The target is an SGNH/GDSL hydrolase family protein from Solitalea, possibly a single domain of it.

Target sequence: MSQQKITYLALGDSYTIGEAVEETDRYPVQLASFLNSDGLNVANPKIIATTGWTTDELMAGIEKAQLSETFDFVTLLIGVNNQYRKRSTEAYRRDFRRLLRIANKFAGGNRKRVFVLSIPDWGATPFGKENRETITAAINRFNAVNNEECTRYGVSYTDITPSSYKVLDDLTYLASDQLHYSGKMYAEWAKLALPIIKERLK

Starting nanobody, numbered sequentially along the chain: QVQLVESGGGLVQAGGSLRLSCAASRSIFSSNVLGWYRQAPGKQRELVADITIGGSTNYADSVKGRFTIARDNAKNTAYLQMNSLKPEDTAVYYCNASPRYYRDLKLWGQGTQVTVSS

Computed backbone of the complex, before any changes:
């Protein structure tokens, strides 16, 4: 009796593709590894993510990939670049709703297999700290949209944003560019998402 | 935690040379575009030169042919060699680091004064 491979699609931006870190440090790769350590058989994640992508650029990247298959579960982490480019939360909400539907389609129409992670507060990083108050307030507004829409649509929402404040006391949570996060931080995000994903994959 | 430290400023006669140094932590140095800006009294801070991780350089028109930016990866230090100095080059010189995809974000050093006497 062979174990069936569990398929995983990860959608996002720099926090998903792992700007400035090795592939093994990416949070989707670490999440798959943790699931496998717990006895599941998760294939290497398919990742559609690029540093700098906003919601509309992620949607265009998904379209360009021309995926025809479904996956056993999907993660979505997006929105920091919409915030960085000072786009409105109203436009963001419309795009995020579309992305939830896209993620649900790739999860075979099973909303319990879609998992959203919140946006980290990059205002706590060395590059963000001079504007921390403004950045934090904006990130909170975008995450409020994420939380509201996940609740409305019935998909899992994992709040990883508190973990992003660990960089204030420990710079080993940052990647070498001092803006993005290290594999140490990505392990924490994966561990935060792990229990609900395990539960839903039973 | 100190990120960038400039040195090498001072007083020099017109036509002379100075070499500025910017020491950075290994992580900042290895992962960012490094640059030099300057600010004269009553003027805005302006780009002088920058250098990418891969070694590509960019110079302000006012310093082309006279200034050279370089990086020394073994010492985590960027250098600005300034030749044929003019009184107009008098300014506080600042080192900075910028992420590749977010170039408007900057970490700044404290600055080092360069004064060029006529």
């Amino acid at each position: 009796m062979s174990q069936q491979k569990i398929t995983y699609l990860a959608l996002g931006d720099s926090y998903t593709i792992g700007e400035a870190v090795e592939e093994t440090d990416r949070y989707p790769v670490q999440l798959a590894s943790f699931l496998n350590s717990d006895g599941l058989n998760v294939a290497n994640p398919k990742i559609i993510a690029t540093t700098g992508w906003t919601t509309d650029e992620l949607m265009a990247g998904i379209e360009k990939a021309q995926l025809s298959e479904t996956f056993d579960f999907v993660t979505l982490l997006i929105g920091v670049n919409n915030q960085y480019r000072k786009r409105s939360t109203e436009a963001y909400r419309r795009d995020f709703r579309r992305l939830l539907r896209i993620a649900n389609k790739f999860a075979g129409g099973n909303r319990k297999r879609v998992f959203v992670l919140s946006i980290p507060d990059w205002g706590a990083t060395p590059f963000g700290k001079e504007n921390r108050e403004t950045i934090t307030a904006a990130i909170n507004r975008f995450n409020a949209v994420n939380n509201e829409e996940c609740t409305r649509y019935g998909v899992s929402y994992t709040d990883i944003t508190p973990s992003s404040y660990k960089v204030l006391d420990d710079l080993t949570y940052l990647a070498s560019d001092q803006l993005h996060y290290s594999g140490k931080m990505y392990a924490e995000w994966a561990k935060l998402a792990l229990p609900i994903i395990k539960e839903r994959l039973k | 935690q100190v990120q960038l430290v400039e040195s090498g400023g001072g007083l020099v006669q017109a036509g002379g040379s100075l070499r500025l140094s910017c020491a950075a932590s290994r992580s900042i140095f290895s992962s960012n575009v490094l640059g030099w800006y300057r600010q004269a009294p009553g003027k805005q801070r302006e780009l002088v030169a920058d250098i990418t991780i891969g070694g590509s350089t960019n110079y302000a028109d006012s310093v082309k042919g006279r200034f050279t930016i370089a990086r020394d990866n073994a010492k985590n230090t960027a250098y600005l060699q300034m030749n044929s100095l003019k009184p107009e080059d008098t300014a506080v010189y600042y080192c900075n680091a910028s992420p590749r995809y977010y170039r408007d974000l900057k970490l700044w050093g404290q600055g080092t004064q360069v004064t060029v006497s006529s």

All structures and binding changes described here are computed predictions, not experimental measurements.

The first trial made the mutation F29L in the binder's CDR1, where Phe29 had no lasting contact with the target. Predicted affinity rose, and this variant became the running best. Leu29 made no lasting contact either, but its surroundings changed. The binder's Asn32 gained a hydrogen bond to the backbone of target Asp177, binder Val2 settled against target Gln178, and binder Arg26 met target Leu171, while binder Ser27 left target Ser176. The benefit was probably indirect, with the smaller side chain letting CDR1 sit differently.

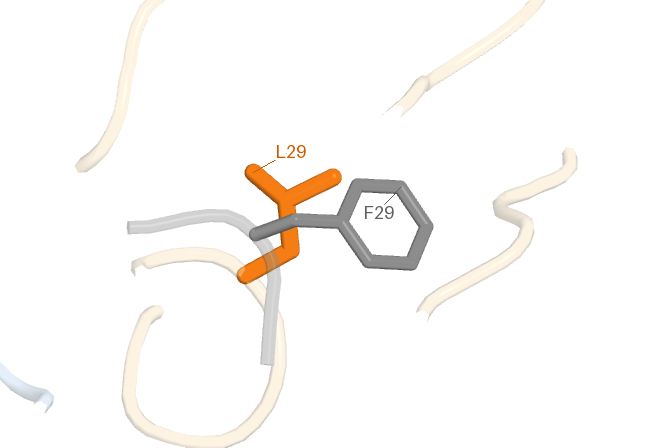
Close-up of F29L, with the old side chain in gray and the new one in orange; target residues, blue in these views, are too distant to appear here. In every panel, a dashed line is a polar contact in that particular model; the text goes by what most predictions agree on, which may be fewer bonds.

Trial 2 combined Y102M and L105I in CDR3. The binder's Tyr102 had hydrogen-bonded to target Asn81 and rested against Tyr84, Leu179 and His180, while binder Leu105 lay among the target's Tyr84, Trp122, Phe127 and Leu179. Predicted binding was weaker, and the pair was dropped. Met102 touched target Tyr84 and Trp122 but lost Asn81, Leu179 and His180. Ile105 kept its aromatic neighbors but no longer reached target Leu179. Methionine lacks tyrosine's ring and hydroxyl, and isoleucine branches closer to the backbone than leucine, so either could have spoiled the fit.

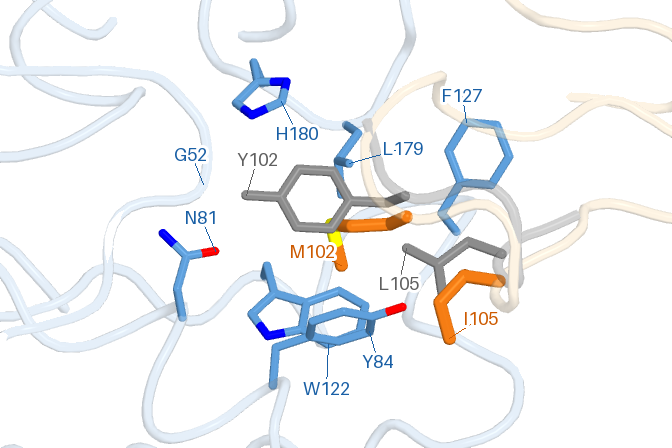
Y102M and L105I, shown with target Gly52, Asn81, Tyr84, Trp122, Phe127, Leu179 and His180.

Trial 3 introduced R26I and I28N in CDR1, where the binder's Arg26 had leaned on target Leu171 and its Ile28 on target Gln178. Predicted affinity increased, and both mutations joined F29L in the running best. Ile26 only grazed target Leu171, whereas Asn28 lay against target Ser176 and formed a backbone hydrogen bond with Gln178. Binder Ser27 now touched target Gln178, and binder Ser31 made a backbone-to-backbone hydrogen bond with target Ser176, although a salt bridge between binder Arg100 and target Glu19 was lost. A closer, more polar fit to this target loop plausibly explains the gain, but neither mutation can be credited alone.

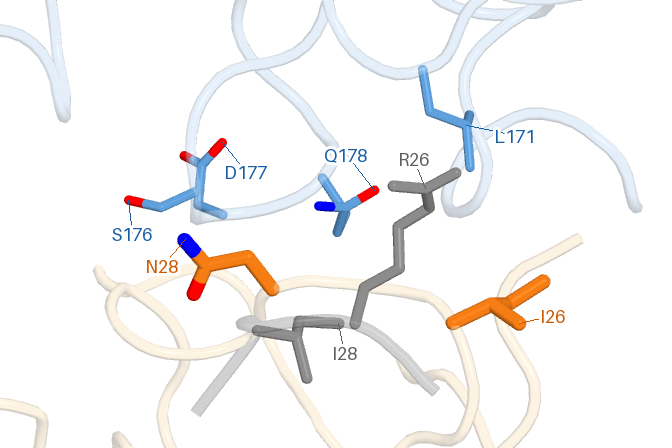
R26I and I28N beside target Leu171, Ser176, Asp177 and Gln178.

Trial 4 tested N32V in CDR1. The binder's Asn32 had been lying against target Asp177 and hydrogen-bonding to its backbone. Predicted affinity was essentially unchanged, so the running best kept asparagine. Val32 still touched target Asp177, without the hydrogen bond. Binder Ile26 and Leu29 picked up target Gln178 as Ser27 let go of it, and binder Asn28 gained a hydrogen bond to the backbone of target Leu174. These adjustments may have offset the lost bond.

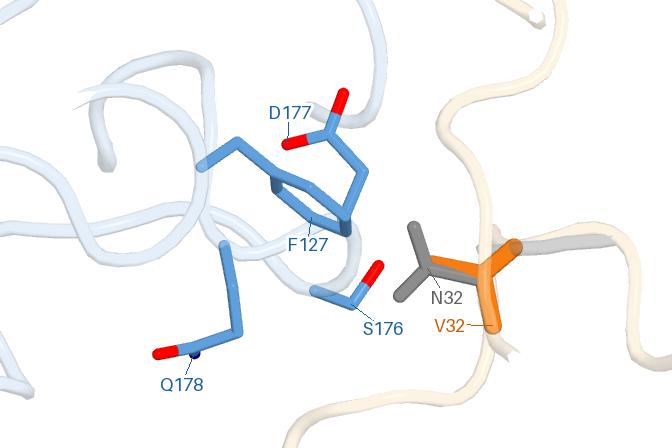
N32V with target Phe127, Ser176, Asp177 and Gln178.

Trial 5 paired Y101W with K106N in CDR3. The binder's Tyr101 had rested on target Glu19 and Thr51, and its Lys106 had only brushed target Phe127. Predicted affinity fell sharply, and the variant was discarded. It could not be placed reliably on the target, leaving no new contacts to interpret. Tryptophan may have been too bulky for the site, but the loss of lysine could also have mattered.

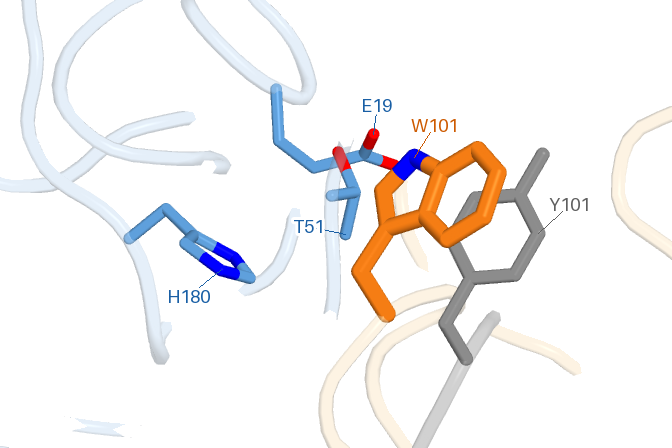
Y101W, with the variant laid onto the earlier design's pose, near target Glu19, Thr51 and His180.

Trial 6 made S30R and N32L in CDR1. Binder Ser30 had been at the edge of target Ser176, and binder Asn32 had its hydrogen bond to the backbone of target Asp177. Predicted affinity decreased, and neither mutation was kept. Arg30 found no stable partner, while Leu32 touched target Phe127 and Asp177 without a hydrogen bond. Binder Asn28 lost its hold on target Ser176 and Gln178, and binder Ser31 lost its backbone bond to Ser176. Since valine had been tolerated at position 32, the missing asparagine bond seems an insufficient explanation. The longer leucine, perhaps together with the arginine, may have displaced CDR1.

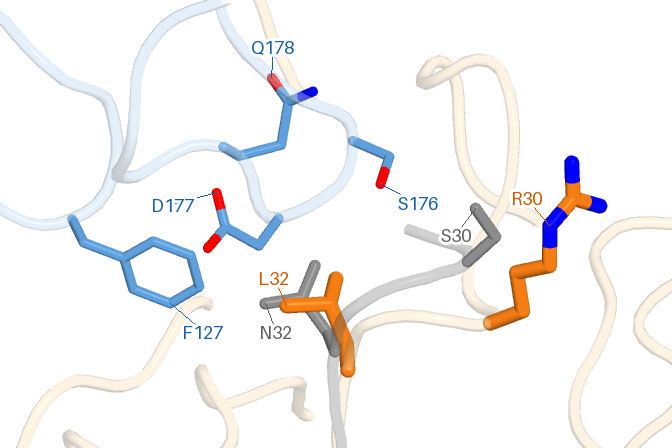
S30R and N32L near target Phe127, Ser176, Asp177 and Gln178.

Trial 7 brought together L34M in CDR1 and Y101H in CDR3. The binder's Leu34 had no regular partner on the target, and its Tyr101 lay against target Glu19 and Thr51. Predicted binding stayed about level, and the running best was retained. Met34 also stayed clear of the target. His101 kept target Thr51 but not Glu19, which instead formed a salt bridge with binder Arg100. That charge pairing may have compensated for the smaller ring.

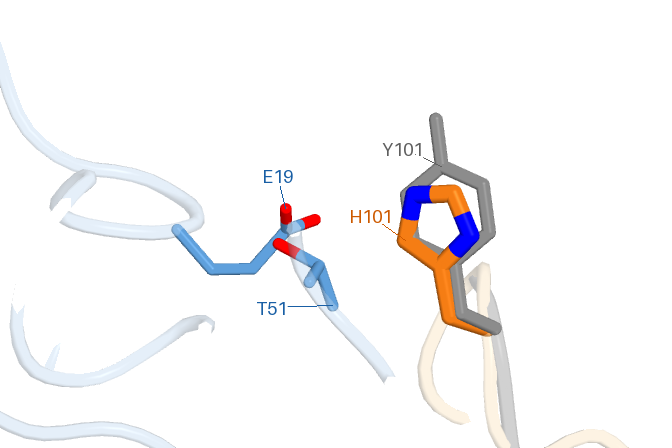
Y101H alongside target Glu19 and Thr51.

Trial 8 made the single mutation P99G in CDR3, where the binder's Pro99 had nestled against target Phe127 and Leu179. Predicted binding was much weaker, so proline stayed. No dependable bound arrangement emerged for the variant. Proline offers a nonpolar ring and restrains the backbone, whereas glycine has no side chain and is very flexible. The mutation probably cost both hydrophobic contact and loop shape.

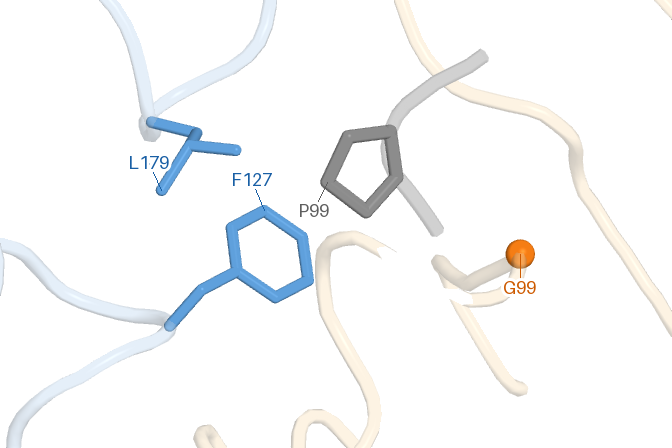
P99G, with the variant superimposed on the earlier design's pose, next to target Phe127 and Leu179.

Trial 9 took Y101H alone, again replacing the binder tyrosine that touched target Glu19 and Thr51. There was no appreciable change in predicted affinity, and the mutation was not adopted. As before, His101 contacted target Thr51 while binder Arg100 paired with target Glu19. Histidine was therefore tolerated without help from L34M, possibly because it too is a flat ring with polar atoms.

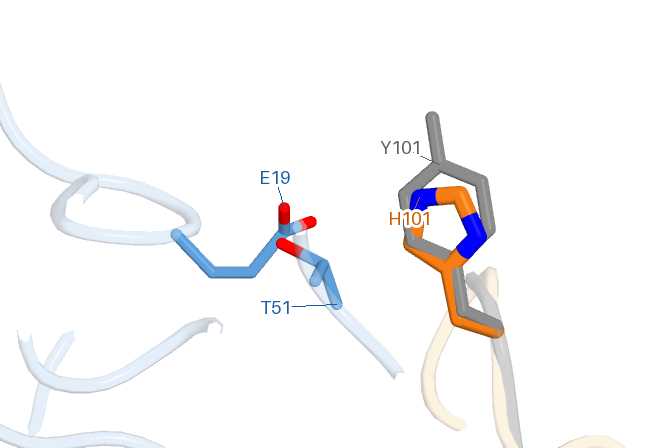
Y101H with target Glu19 and Thr51.

Trial 10 combined I26V and S30R in CDR1. Binder Ile26 had only skimmed target Leu171, as binder Ser30 had target Ser176. Predicted affinity held steady, and the running best stood. Val26 and Arg30 made the same glancing contacts, as might be expected at the rim of an interface. Arginine's acceptance here suggests that N32L was the likelier cause of the decline in trial 6, though the accompanying mutations differed.

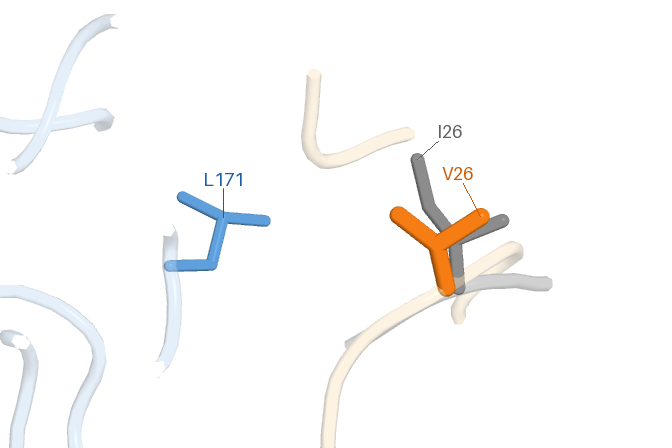
I26V next to target Leu171.

Trial 11 changed neighboring CDR3 residues with R100T and Y101F. In the running best, binder Arg100 made only slight contact with target Glu19, and binder Tyr101 sat against Glu19 and Thr51. Predicted affinity fell steeply, and both mutations were set aside. The variant's position on the target was too uncertain to assign contacts. It had lost both a positive charge and a hydroxyl near an acidic target residue, which may have suited this polar patch poorly. The separate effects could not be distinguished.

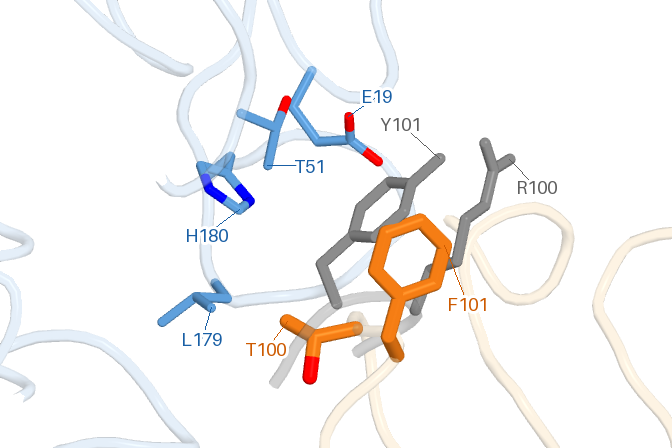
R100T and Y101F, with the variant placed on the earlier design's pose, near target Glu19, Thr51, Leu179 and His180.

Trial 12 examined L34M by itself, at a CDR1 position where the binder's leucine had no persistent target contact. Predicted binding was about as strong as before, and leucine was kept. Met34 did not engage the target either, so exchanging similar nonpolar side chains here apparently mattered little.

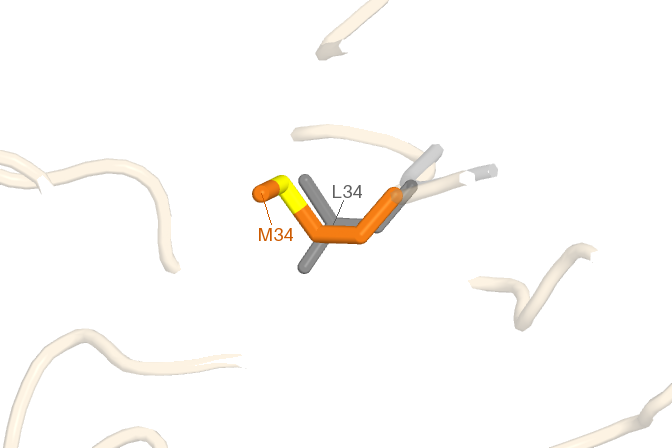
L34M, with no target residue near enough to be drawn.

Trial 13 joined Y101S and L105I in CDR3. Binder Tyr101 had covered target Glu19 and Thr51, and binder Leu105 had fitted among target Tyr84, Trp122, Phe127 and Leu179. A large decrease in predicted affinity followed, and the pair was rejected. Ser101 hydrogen-bonded to target Glu19 but lost the ring's packing, and Ile105 again fell short of target Leu179. In CDR1, binder Ser27 lost target Gln178, and the backbone bonds from binder Asn28 and Ser31 to the target disappeared. A poorer CDR3 fit may thus have shifted the whole binder. Both variants carrying L105I had weaker predicted binding, but it was never tested alone.

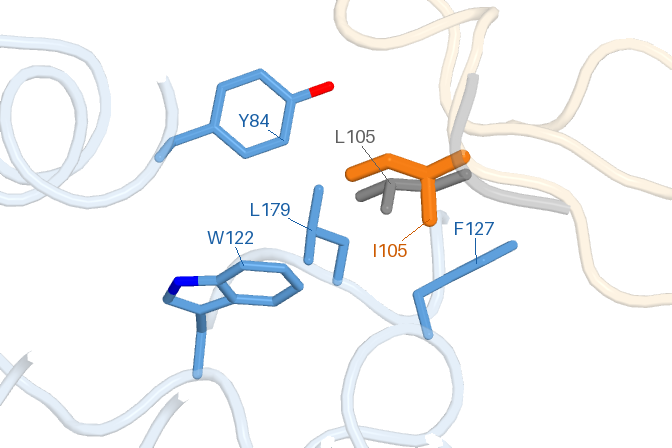
L105I among target Tyr84, Trp122, Phe127 and Leu179.

Trial 14 made N58D in CDR2, where the binder's Asn58 had no sustained contact with the target. Predicted affinity remained much the same, and the running best was unaltered. Asp58 also lay outside the interface, presumably leaving its new negative charge with little to attract or repel.

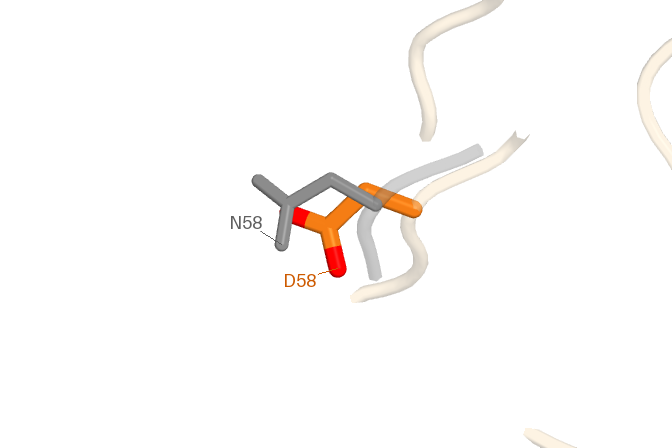
N58D, with no target residue within drawing range.

Trial 15 introduced S30Q and N32S in CDR1. Binder Ser30 had lightly touched target Ser176, while binder Asn32 lay against target Asp177 and bonded to its backbone. Predicted binding became far weaker, and neither mutation was carried forward. Gln30 remained at the fringe of target Ser176, but Ser32 lost steady contact altogether. Binder Leu29 replaced Ser27 against target Gln178, and the backbone bonds from binder Asn28 and Ser31 to the target were lost. Serine may have been too small to support the loop at position 32, although a contribution from glutamine could not be excluded.

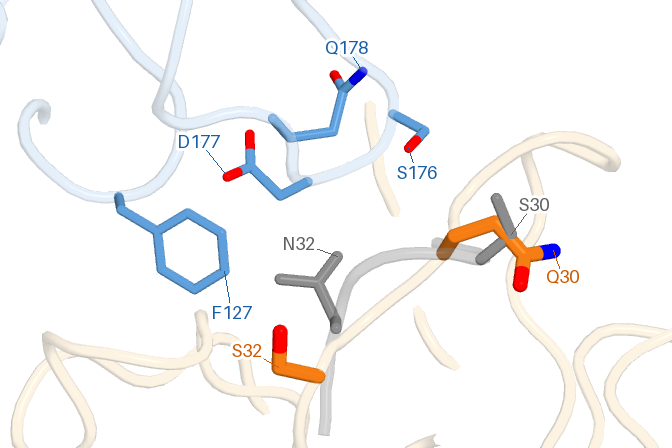
S30Q and N32S with target Phe127, Ser176, Asp177 and Gln178.

Trial 16 paired L29H in CDR1 with P99L in CDR3. In the running best, binder Leu29 just brushed target Ser176 and Gln178, and binder Pro99 pressed against target Phe127 and Leu179. Predicted affinity decreased greatly, and the variant was abandoned. No trustworthy pose was obtained. Together with the glycine result, this suggests that position 99 needs proline's particular shape and rigidity, though histidine at position 29 may also have disturbed CDR1.

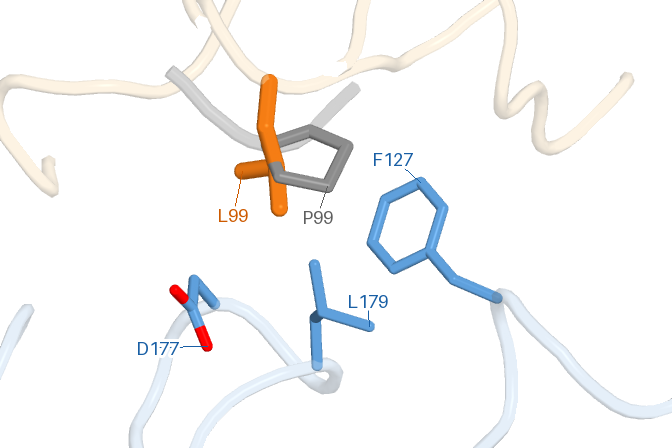
P99L near target Phe127, Asp177 and Leu179.

The overall best was the design from trial 3, carrying R26I, I28N and F29L. Its predicted binding was far stronger than that of the starting nanobody, with moderate confidence in the modelled interface.

Final sequence: QVQLVESGGGLVQAGGSLRLSCAASISNLSSNVLGWYRQAPGKQRELVADITIGGSTNYADSVKGRFTIARDNAKNTAYLQMNSLKPEDTAVYYCNASPRYYRDLKLWGQGTQVTVSS

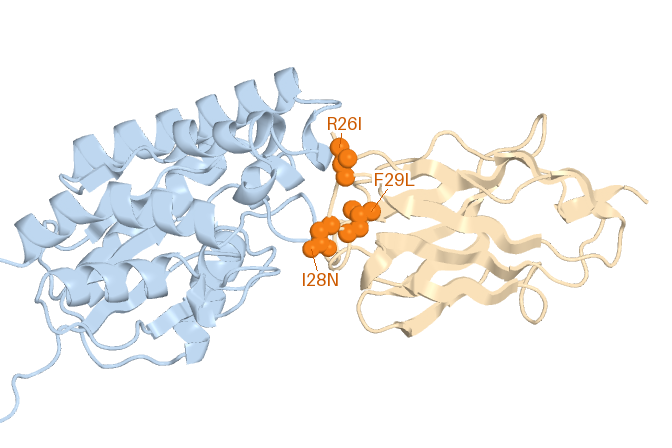
The whole final complex, with the target in pale blue, the binder in pale orange and side chains that differ from the start as orange spheres.

Against this target, the predictions favored a CDR3 that fitted the hydrophobic surface formed by the target's Tyr84, Trp122, Pro126, Phe127 and Leu179. The binder covered it with a rigid Pro99 and with Leu105 and Leu107, while its Tyr102 added ring packing and a hydrogen bond to target Asn81, and its Asp104 bonded to target Tyr84. Leu107 and Asp104 were never varied, so their value rests on contacts alone. Near target Glu19 and Thr51, the predictions favored tyrosine or histidine at binder position 101, with Arg100 retained beside it.

Along the target's Ser176 to Gln178 loop, the predictions favored a CDR1 able to make backbone hydrogen bonds, as it did with Ile26, Asn28, Leu29 and Ser31. Binder position 32 accepted the mid-sized asparagine or valine, and the substitutions tried at binder positions 34 and 58 made little difference. The clearest thing to avoid was losing Pro99. The predictions also disfavored variants with methionine at 102, isoleucine at 105, tryptophan, phenylalanine or serine at 101, and leucine or serine at 32, although each of these was seen only alongside another mutation.